# Fitting a minibinder to a peptidoglycan domain protein

A surface that mixes aromatic rings, aliphatic side chains and charged groups poses a chemical problem: a binder has to cover the greasy parts while compensating any polar group it takes away from water. Here that surface belongs to a peptidoglycan domain protein from Gammaproteobacteria, and the binder is a 63-residue design with two helices. All structures and binding effects below come from computation rather than measurement.

Target sequence: MNHRFNEAFEMLMGHEGGYVNHPNDPGGATCYGITERVARENGYTGVMRHLPLETARNIARRLWWDRYLCDDLPSSIALQIFDIAFNGGHPVRWLQLAIGVNADGIMGPLTLQAAHQADPRQVILRLNAYRLTYYTALKNWPHFGRGWANRVAGNLLRGAQ

Starting binder: SKEQMLKDNEEDYQKFLAKVRAELEAAKSNPDPENARKFYEKEIKLVMHQRDVDYQEIIELFQ

Here is the predicted structure of the unmutated complex.
């Protein structure tokens, strides 16, 4: 269980997911993709530049991996759902569309059962198609689209393994 | 421009929040409406987190 999450978290963060601070930003500093506000709400009281990786890992597990029941999904699908949830999108609804169940946005037993019965390669293709279509419809596509497209491409390559 | 990107970011996330708020309203018809409500209330907070992350990225581009 921890092995799957730890691999997913390391893939999500990469080596370049460190500290970002903008002095004029009302949201405060960000470290490992975690804003200062979220870190404080989750019990971190130290300096954001020094946010321990393990603290960020524990926050990410609770807020995203566990929230979307990734331990209960097939491994390759779990990795995709975790990435969508952390970076923005509609992870449960897109999964439900991809596996052909009622897309009510609730990760329930029928959704989990269907995810285990589906061809994971087809699910991953559909998830990344929905994801890319979502990004291309955003007003900020001209500014962030290269990065979002590269992320989708990386997730497709992981799904092809 | 920075101002246009920040405006576009806010508009994109308002659309995202509107969809999640519609799910929250639909939660009243869920077989477990209290659990569904709590789930989508947290979802709104996580969408706001993503908005704040993207806000910081825009500010960084114009440093």
């Amino acid at each position: 269980m921890n092995h799957r999450f730890n691999e997913a978290f390391e893939m999500l963060m990469g080596h370049e997911g460190g500290y970002v601070n903008h002095p004029n930003d009302p949201g405060g500093a960000t470290c490992y993709g975690i804003t200062e506000r979220v870190a404080r709400e989750n019990g971190y009281t130290g300096v954001m530049r020094h946010l321990p990786l393990e603290t960020a890992r524990n926050i990410a597990r609770r807020l995203w991996w566990d929230r979307y029941l990734c331990d209960d999904l097939p491994s390759s699908i779990a990795l995709q759902i975790f990435d969508i949830a952390f970076n923005g999108g509609h992870p449960v609804r897109w999964l439900q569309l991809a596996i052909g169940v009622n897309a009510d946005g609730i990760m329930g037993p029928l959704t989990l059962q269907a995810a285990h019965q589906a061809d994971p390669r087809q699910v991953i293709l559909r998830l990344n198609a929905y994801r890319l279509t979502y990004y291309t419809a955003l007003k900020n596509w001209p500014h962030f689209g290269r990065g979002w497209a590269n992320r989708v491409a990386g997730n497709l390559l992981r799904g092809a393994q | 421009s920075k101002e246009q990107m920040l405006k576009d970011n806010e508009e994109d996330y308002q659309k995202f929040l509107a969809k999640v708020r519609a799910e929250l309203e639909a939660a009243k018809s869920n077989p477990d409406p209290e659990n569904a409500r709590k789930f989508y209330e947290k979802e709104i907070k996580l969408v706001m987190h993503q908005r704040d992350v993207d806000y910081q990225e825009i500010i960084e581009l114009f440093q």

The starting binder has no reliably predicted position on the target. Each variant is made from, and compared with, the best design so far, called the parent.

1. Would p.Asp8Gln + p.Phe16Trp + p.Lys42Arg strengthen the binder's grip on the target? No, the predicted grip weakens. All three side chains grow, and position 8 loses its negative charge. Neither design docks convincingly, so no contacts explain the decline, and the start remains the parent.

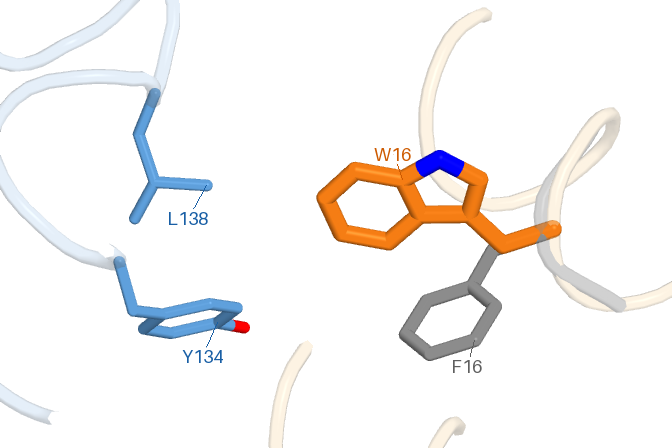
The p.Phe16Trp site near target Tyr134 and Leu138, with the parent laid onto the variant's pose; close-ups show old side chains in gray, new ones in orange and target residues in blue. The close-ups each come from a single predicted structure, whose polar contacts are dashed; a bond that most other predictions lack is treated as absent in the text.

2. How does p.Asp54Met look for binding? Very promising: predicted binding improves greatly. The binder now takes a defined position, with Met54 on helix 2 resting against target Phe144 and Trp148. A flexible, nonpolar side chain probably suits these rings much better than a carboxylate, which is costly to remove from water. This variant becomes the parent.

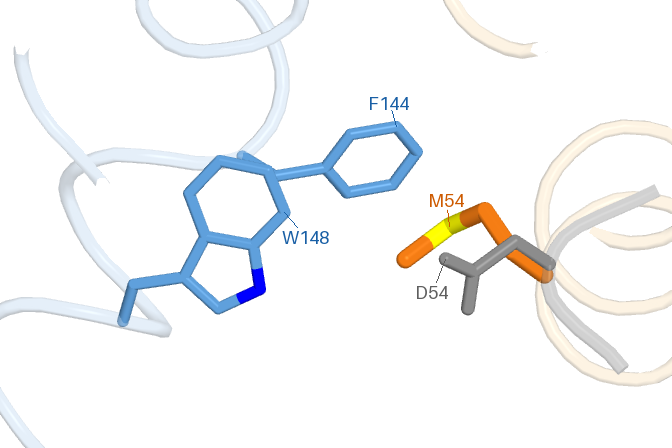
The p.Asp54Met mutation beside target Phe144 and Trp148.

3. Does p.Met48Ala compromise recognition of the target? Yes, modelled recognition suffers badly, and the mutation is dropped. Met48 on helix 2 only grazes target Arg37, yet trimming it to a methyl group leaves the binder without a dependable placement. So light a contact does not explain so large a loss.

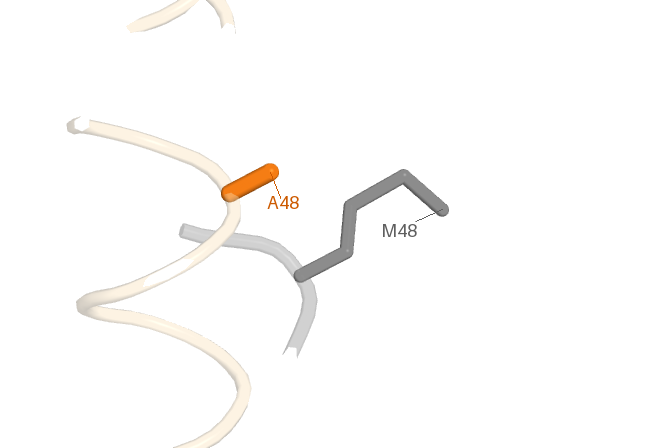
The p.Met48Ala site, with no target residue close enough to draw.

4. Does p.Phe16Tyr + p.Ile58Pro + p.Glu60Ile gain or lose affinity compared with the parent? It loses much of its predicted affinity. In the parent, Phe16 lies against target Gly89 and His90, Ile58 against target Phe144, and Glu60 against target His22. The variant has no clear binding mode. Proline could disrupt helix 2, but its effect cannot be separated from the other two.

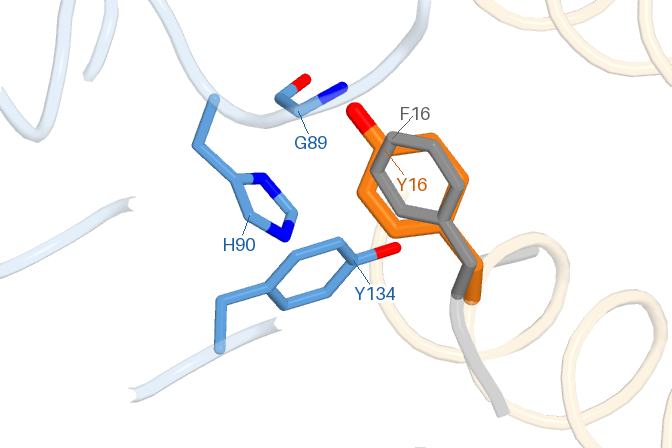
The p.Phe16Tyr mutation, laid onto the parent's pose, near target Gly89, His90 and Tyr134.

5. Is p.Phe16Gln + p.Ala36Val + p.Gln56Tyr at least as good as the parent? No, it is predicted to fall far short, and its placement becomes uncertain. The binder gives up the Phe16 ring, adds bulk where Ala36 brushes target Ile106, and replaces Gln56, which hydrogen-bonds to target Asp25, Thr30 and the Gly28 backbone. Tyrosine may fit that polar network poorly, though any of the three could contribute.

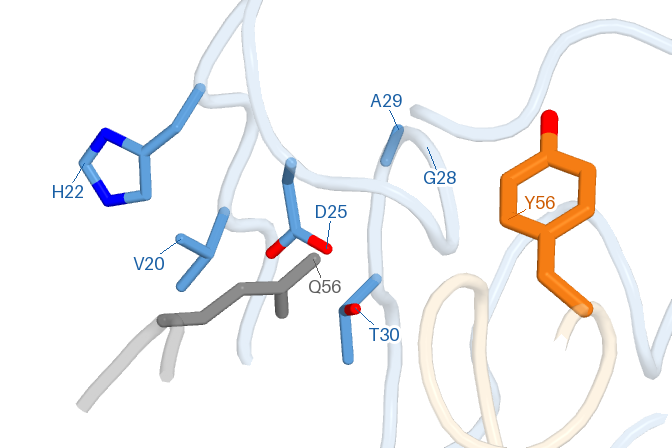
The p.Gln56Tyr mutation, laid onto the parent's pose, among target Val20, His22, Asp25, Gly28, Ala29 and Thr30.

6. Would p.Lys19Leu + p.Lys42Gly + p.Tyr55Arg tighten the grip? Yes, computed binding strengthens. Binder Tyr55 leans on target Asp25 and Pro26; arginine keeps the proline contact and forms a salt bridge with the aspartate. Leu19 and Gly42 touch target His90 and Arg67, respectively, more lightly than the lysines do, while binder Phe39 picks up target Ile106. The charge pair plausibly helps, but no variant isolates it. All three mutations carry forward.

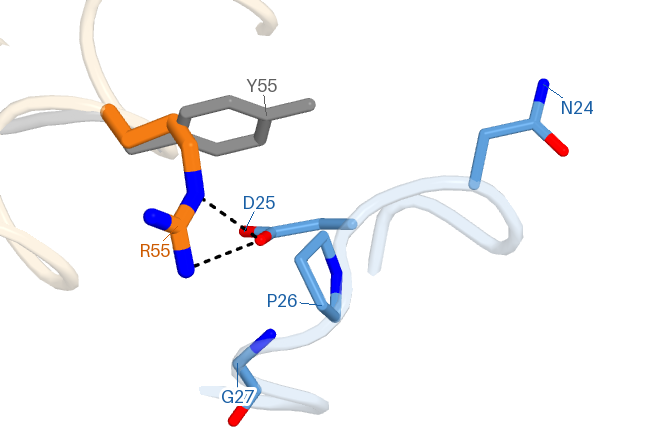
The p.Tyr55Arg mutation beside target Asn24, Asp25, Pro26 and Gly27.

7. How does p.Asp12Thr look for binding? Poor: predicted binding deteriorates sharply. Asp12 on helix 1 nestles against target Leu138 and Lys139 and hydrogen-bonds to the backbone of Lys139 and Asn140. Threonine makes only glancing contact and loses those bonds, a likely cause of the decline. Elsewhere, binder Phe16 shifts from target His90 to Tyr134 and Leu138, and binder Glu11 and Glu43 lose packing.

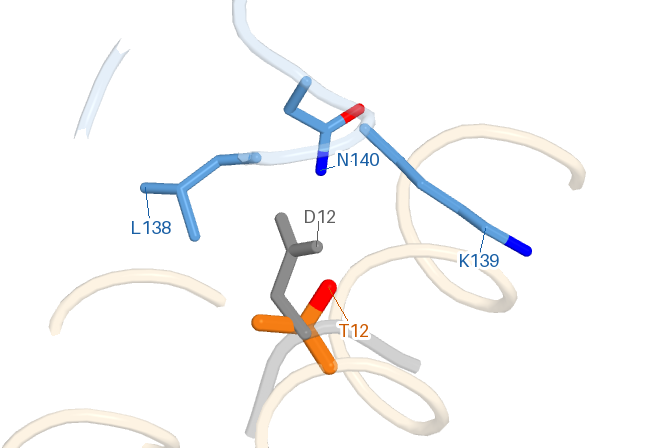
The p.Asp12Thr mutation with target Leu138, Lys139 and Asn140.

8. Does p.Asp8Ser compromise recognition? No, modelled recognition is essentially unaffected. Either residue on helix 1 sits against target Lys139, suggesting that the negative charge is dispensable here. Binder Gln56 gains contact with target His22 as binder Glu11 loses its packing against that lysine. With no clear advantage, the parent stays.

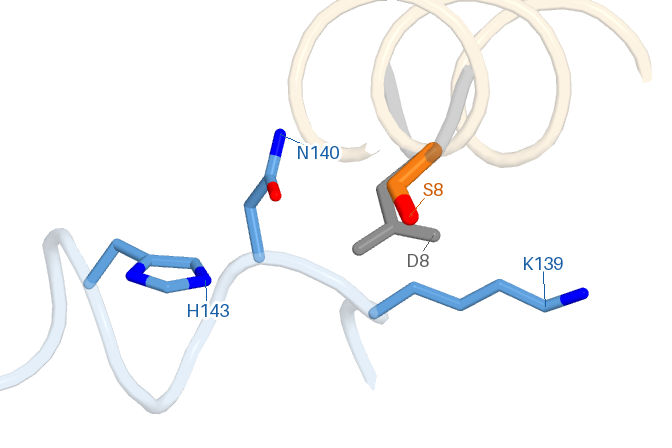
The p.Asp8Ser mutation near target Lys139, Asn140 and His143.

9. Does p.Asp12Ile gain or lose affinity? It loses heavily in the prediction, and the binder can no longer be placed with confidence. The isoleucine side chain cannot reproduce aspartate's hydrogen bonds to the target backbone. Like threonine, it also branches close to the main chain, which may be an added burden in a helix.

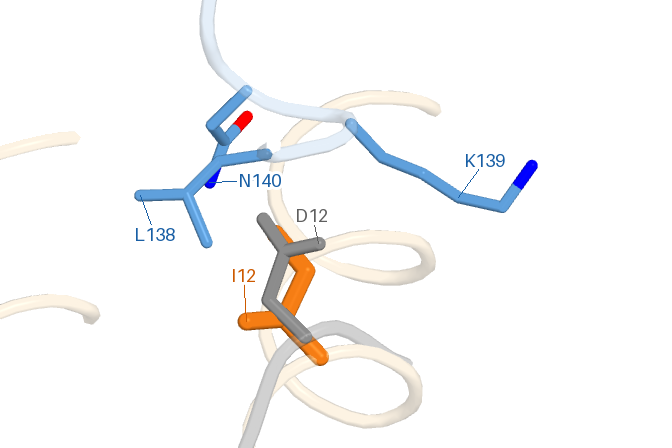
The p.Asp12Ile mutation, laid onto the parent's pose, by target Leu138, Lys139 and Asn140.

10. Does p.Leu46Val clear the bar set by the parent? No, its predicted binding falls short. Leu46 on helix 2 presses against target Trp64 and Arg67, whereas valine only skims these and target Leu63, Tyr68 and Ala85. The shorter side chain seems to lack the reach for snug packing, and a new hydrogen bond from binder Gln50 to the target's Ala85 backbone does not make up the difference.

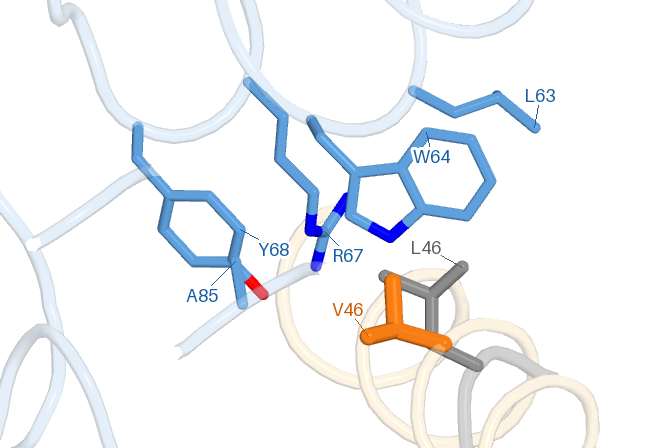
The p.Leu46Val mutation among target Leu63, Trp64, Arg67, Tyr68 and Ala85.

11. Would p.Asp12Leu strengthen the grip? No, the expected grip is far weaker, with no settled binding mode. Leucine resembles aspartate in shape and is comfortable in helices, so the problem shared by all three replacements is probably the missing carboxylate and its bonds to the target loop.

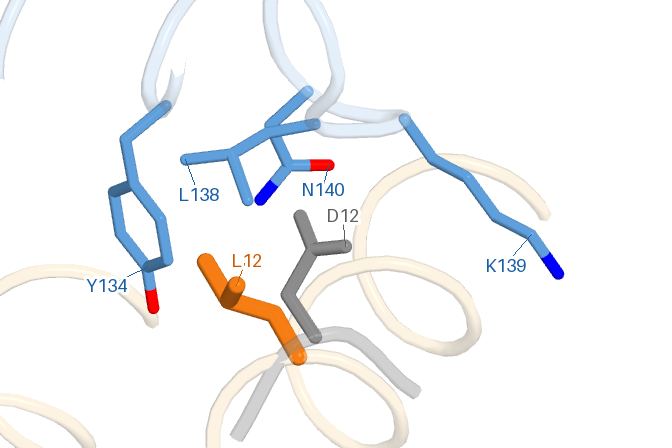
The p.Asp12Leu mutation near target Tyr134, Leu138, Lys139 and Asn140.

12. How does p.Asp8Ile look for binding? Poor: computed binding deteriorates severely. Binder Asp8 rests against target Lys139, but with isoleucine the whole docking becomes uncertain. Since serine is tolerated, lost charge alone is an unlikely cause; a bulky, branched hydrocarbon may not suit this polar spot.

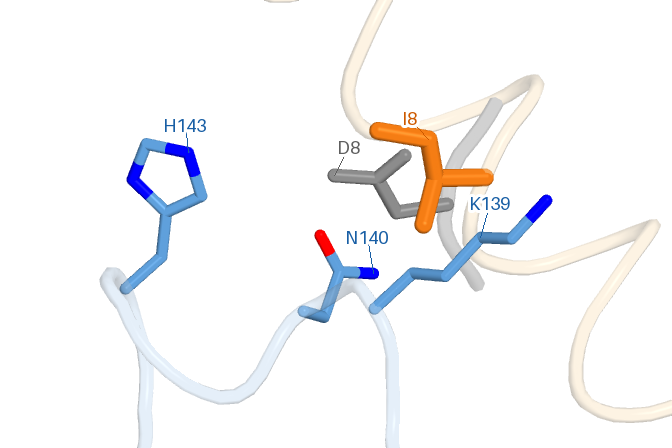
The p.Asp8Ile mutation beside target Lys139, Asn140 and His143.

13. Does p.Glu60Trp compromise recognition? No, predicted recognition is about the same. Glu60, late in helix 2, just reaches target Val20 and His22. Tryptophan brushes only His22, and binder Met54 loses contact with target Trp148. The large ring apparently finds little to cover, and it is not kept.

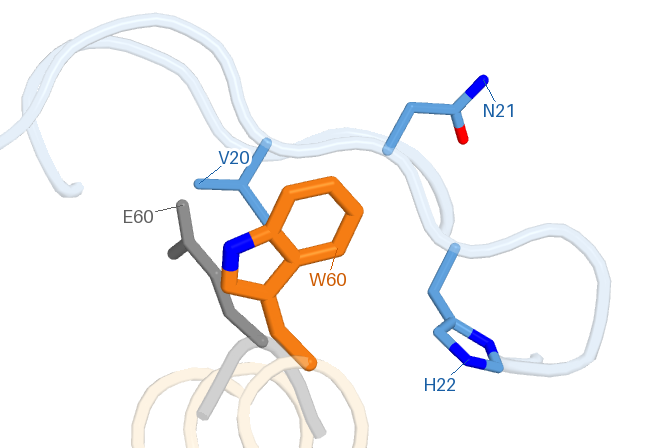
The p.Glu60Trp mutation near target Val20, Asn21 and His22.

14. Does p.Glu60Lys gain or lose affinity? Neither; modelled affinity is conserved. Lysine makes the same faint contacts with target Val20 and His22 as glutamate. Tolerance of a charge reversal suggests a position facing mostly solvent. The parent is unchanged.

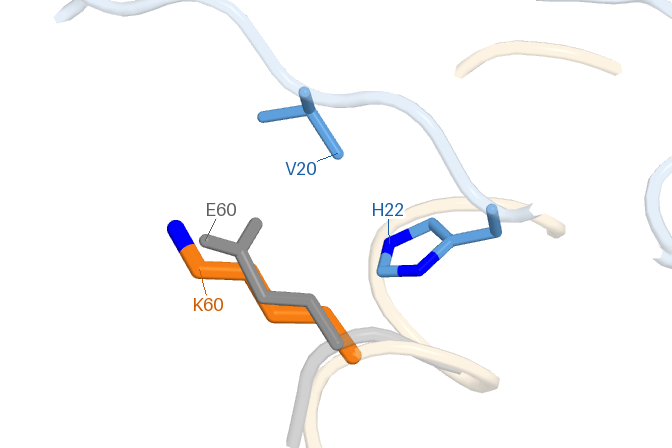
The p.Glu60Lys mutation with target Val20 and His22.

15. Is p.Gln63Glu at least as good as the parent? Yes, it roughly matches it in the prediction, without replacing it. The binder's terminal Gln63 lies against target His22, while glutamate finds no lasting partner. That contact appears to contribute little.

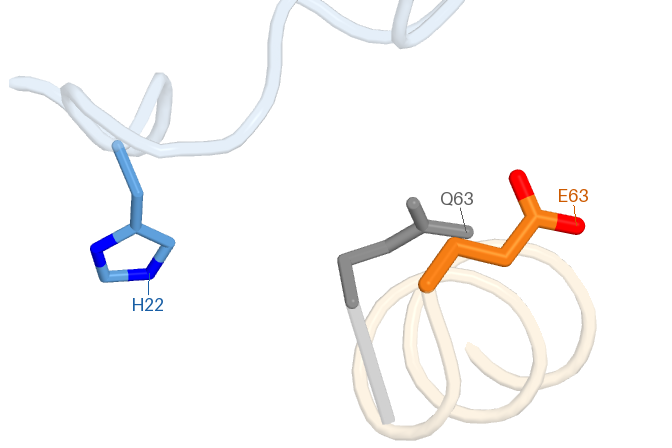
The p.Gln63Glu mutation and target His22.

16. Would p.Tyr40Leu strengthen the grip? Yes, predicted binding becomes much stronger. Tyr40 on helix 2 meets target Ile106 and hydrogen-bonds to the target's Asp104 backbone. Leucine keeps only the Ile106 contact, but binder Phe16, Glu23 and Ala36 gain packing against target Tyr134, Asp104 and Ile106, respectively. The smaller side chain may let both helices settle closer, outweighing the lost bond. This is the new parent.

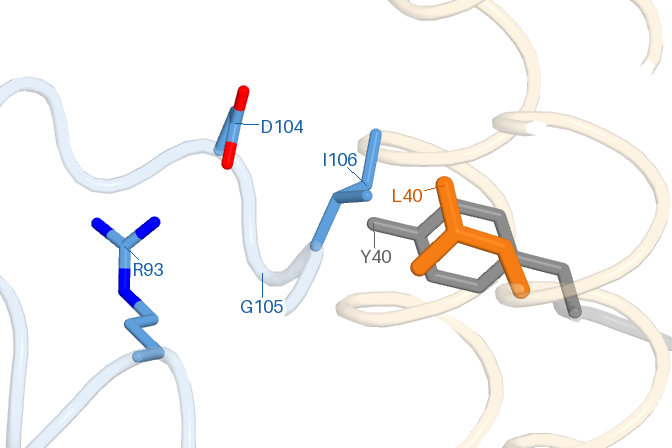
The p.Tyr40Leu mutation beside target Arg93, Asp104, Gly105 and Ile106.

17. How does p.Ala27Phe look for binding? Poor: modelled binding drops steeply. Ala27 on helix 1 lightly touches target Ile106, while phenylalanine holds no consistent target contact. A like-charge encounter between binder Glu57 and target Glu16 also disappears, which should if anything help. The contacts leave this large loss unexplained.

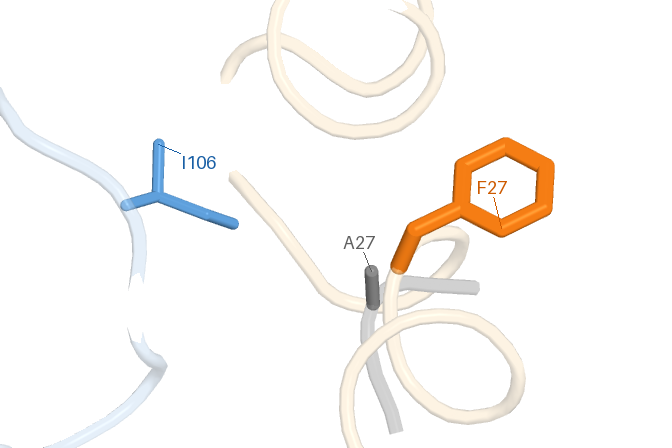
The p.Ala27Phe mutation and target Ile106.

18. Does p.Asp8Lys + p.Phe39Leu + p.Leu46Phe compromise recognition? Yes, severely in the prediction, and no trustworthy docking remains. Lys8 would bring a positive charge beside target Lys139. Leu39 removes a ring that contacts target Arg67, Tyr68, Val92, Ile106 and Met107, and Phe46 may crowd target Trp64 and Arg67. Any of these could hurt, and none is kept.

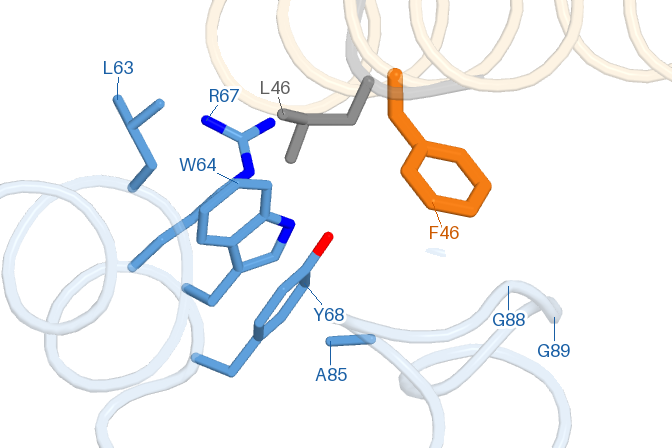
The p.Leu46Phe mutation, laid onto the parent's pose, among target Leu63, Trp64, Arg67, Tyr68, Ala85, Gly88 and Gly89.

The best design is variant 16, which carries p.Lys19Leu + p.Tyr40Leu + p.Lys42Gly + p.Asp54Met + p.Tyr55Arg. It has a confidently modelled interface and is predicted to bind far better than the start.

Final binder: SKEQMLKDNEEDYQKFLALVRAELEAAKSNPDPENARKFLEGEIKLVMHQRDVMRQEIIELFQ

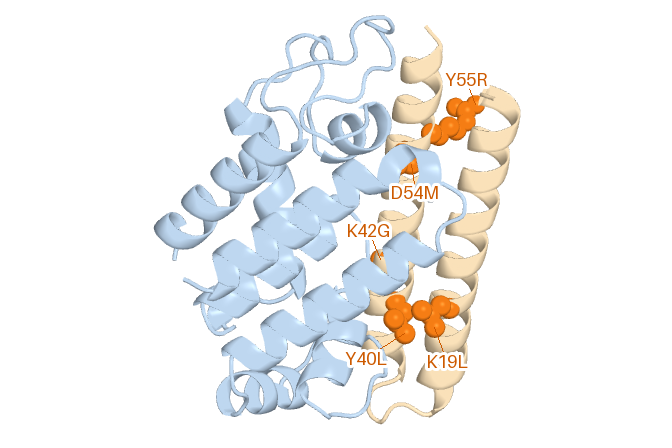
The final complex, with the target in pale blue, the binder in pale orange and side chains that differ from the start as orange spheres.

For this target, the predictions favor nonpolar side chains of well-matched size: methionine at binder position 54 against target Phe144 and Trp148, leucine at 40 against target Ile106, and leucine at 46 against target Trp64 and Arg67. Binder Phe16 and Phe39 add broad aromatic contacts, though neither is tested alone.

Among polar residues, they favor aspartate at binder position 12, bonded to the target's Lys139 and Asn140 backbone, and a small polar residue at 8. In the final model, binder His49 and Gln56 supply hydrogen bonds, and binder Glu11, Glu23, Glu43 and Asp52 pair with target Lys139, Arg93, Arg67 and Arg37, respectively. Binder Leu19, Gly42 and Arg55 are supported only as a group, and the Arg55 salt bridge is not among the final contacts.

Binder positions 60 and 63 tolerate the changes tried. The predictions argue against replacing Asp12, shortening Leu46 or Met48, and placing aspartate at 54, isoleucine at 8 or phenylalanine at 27.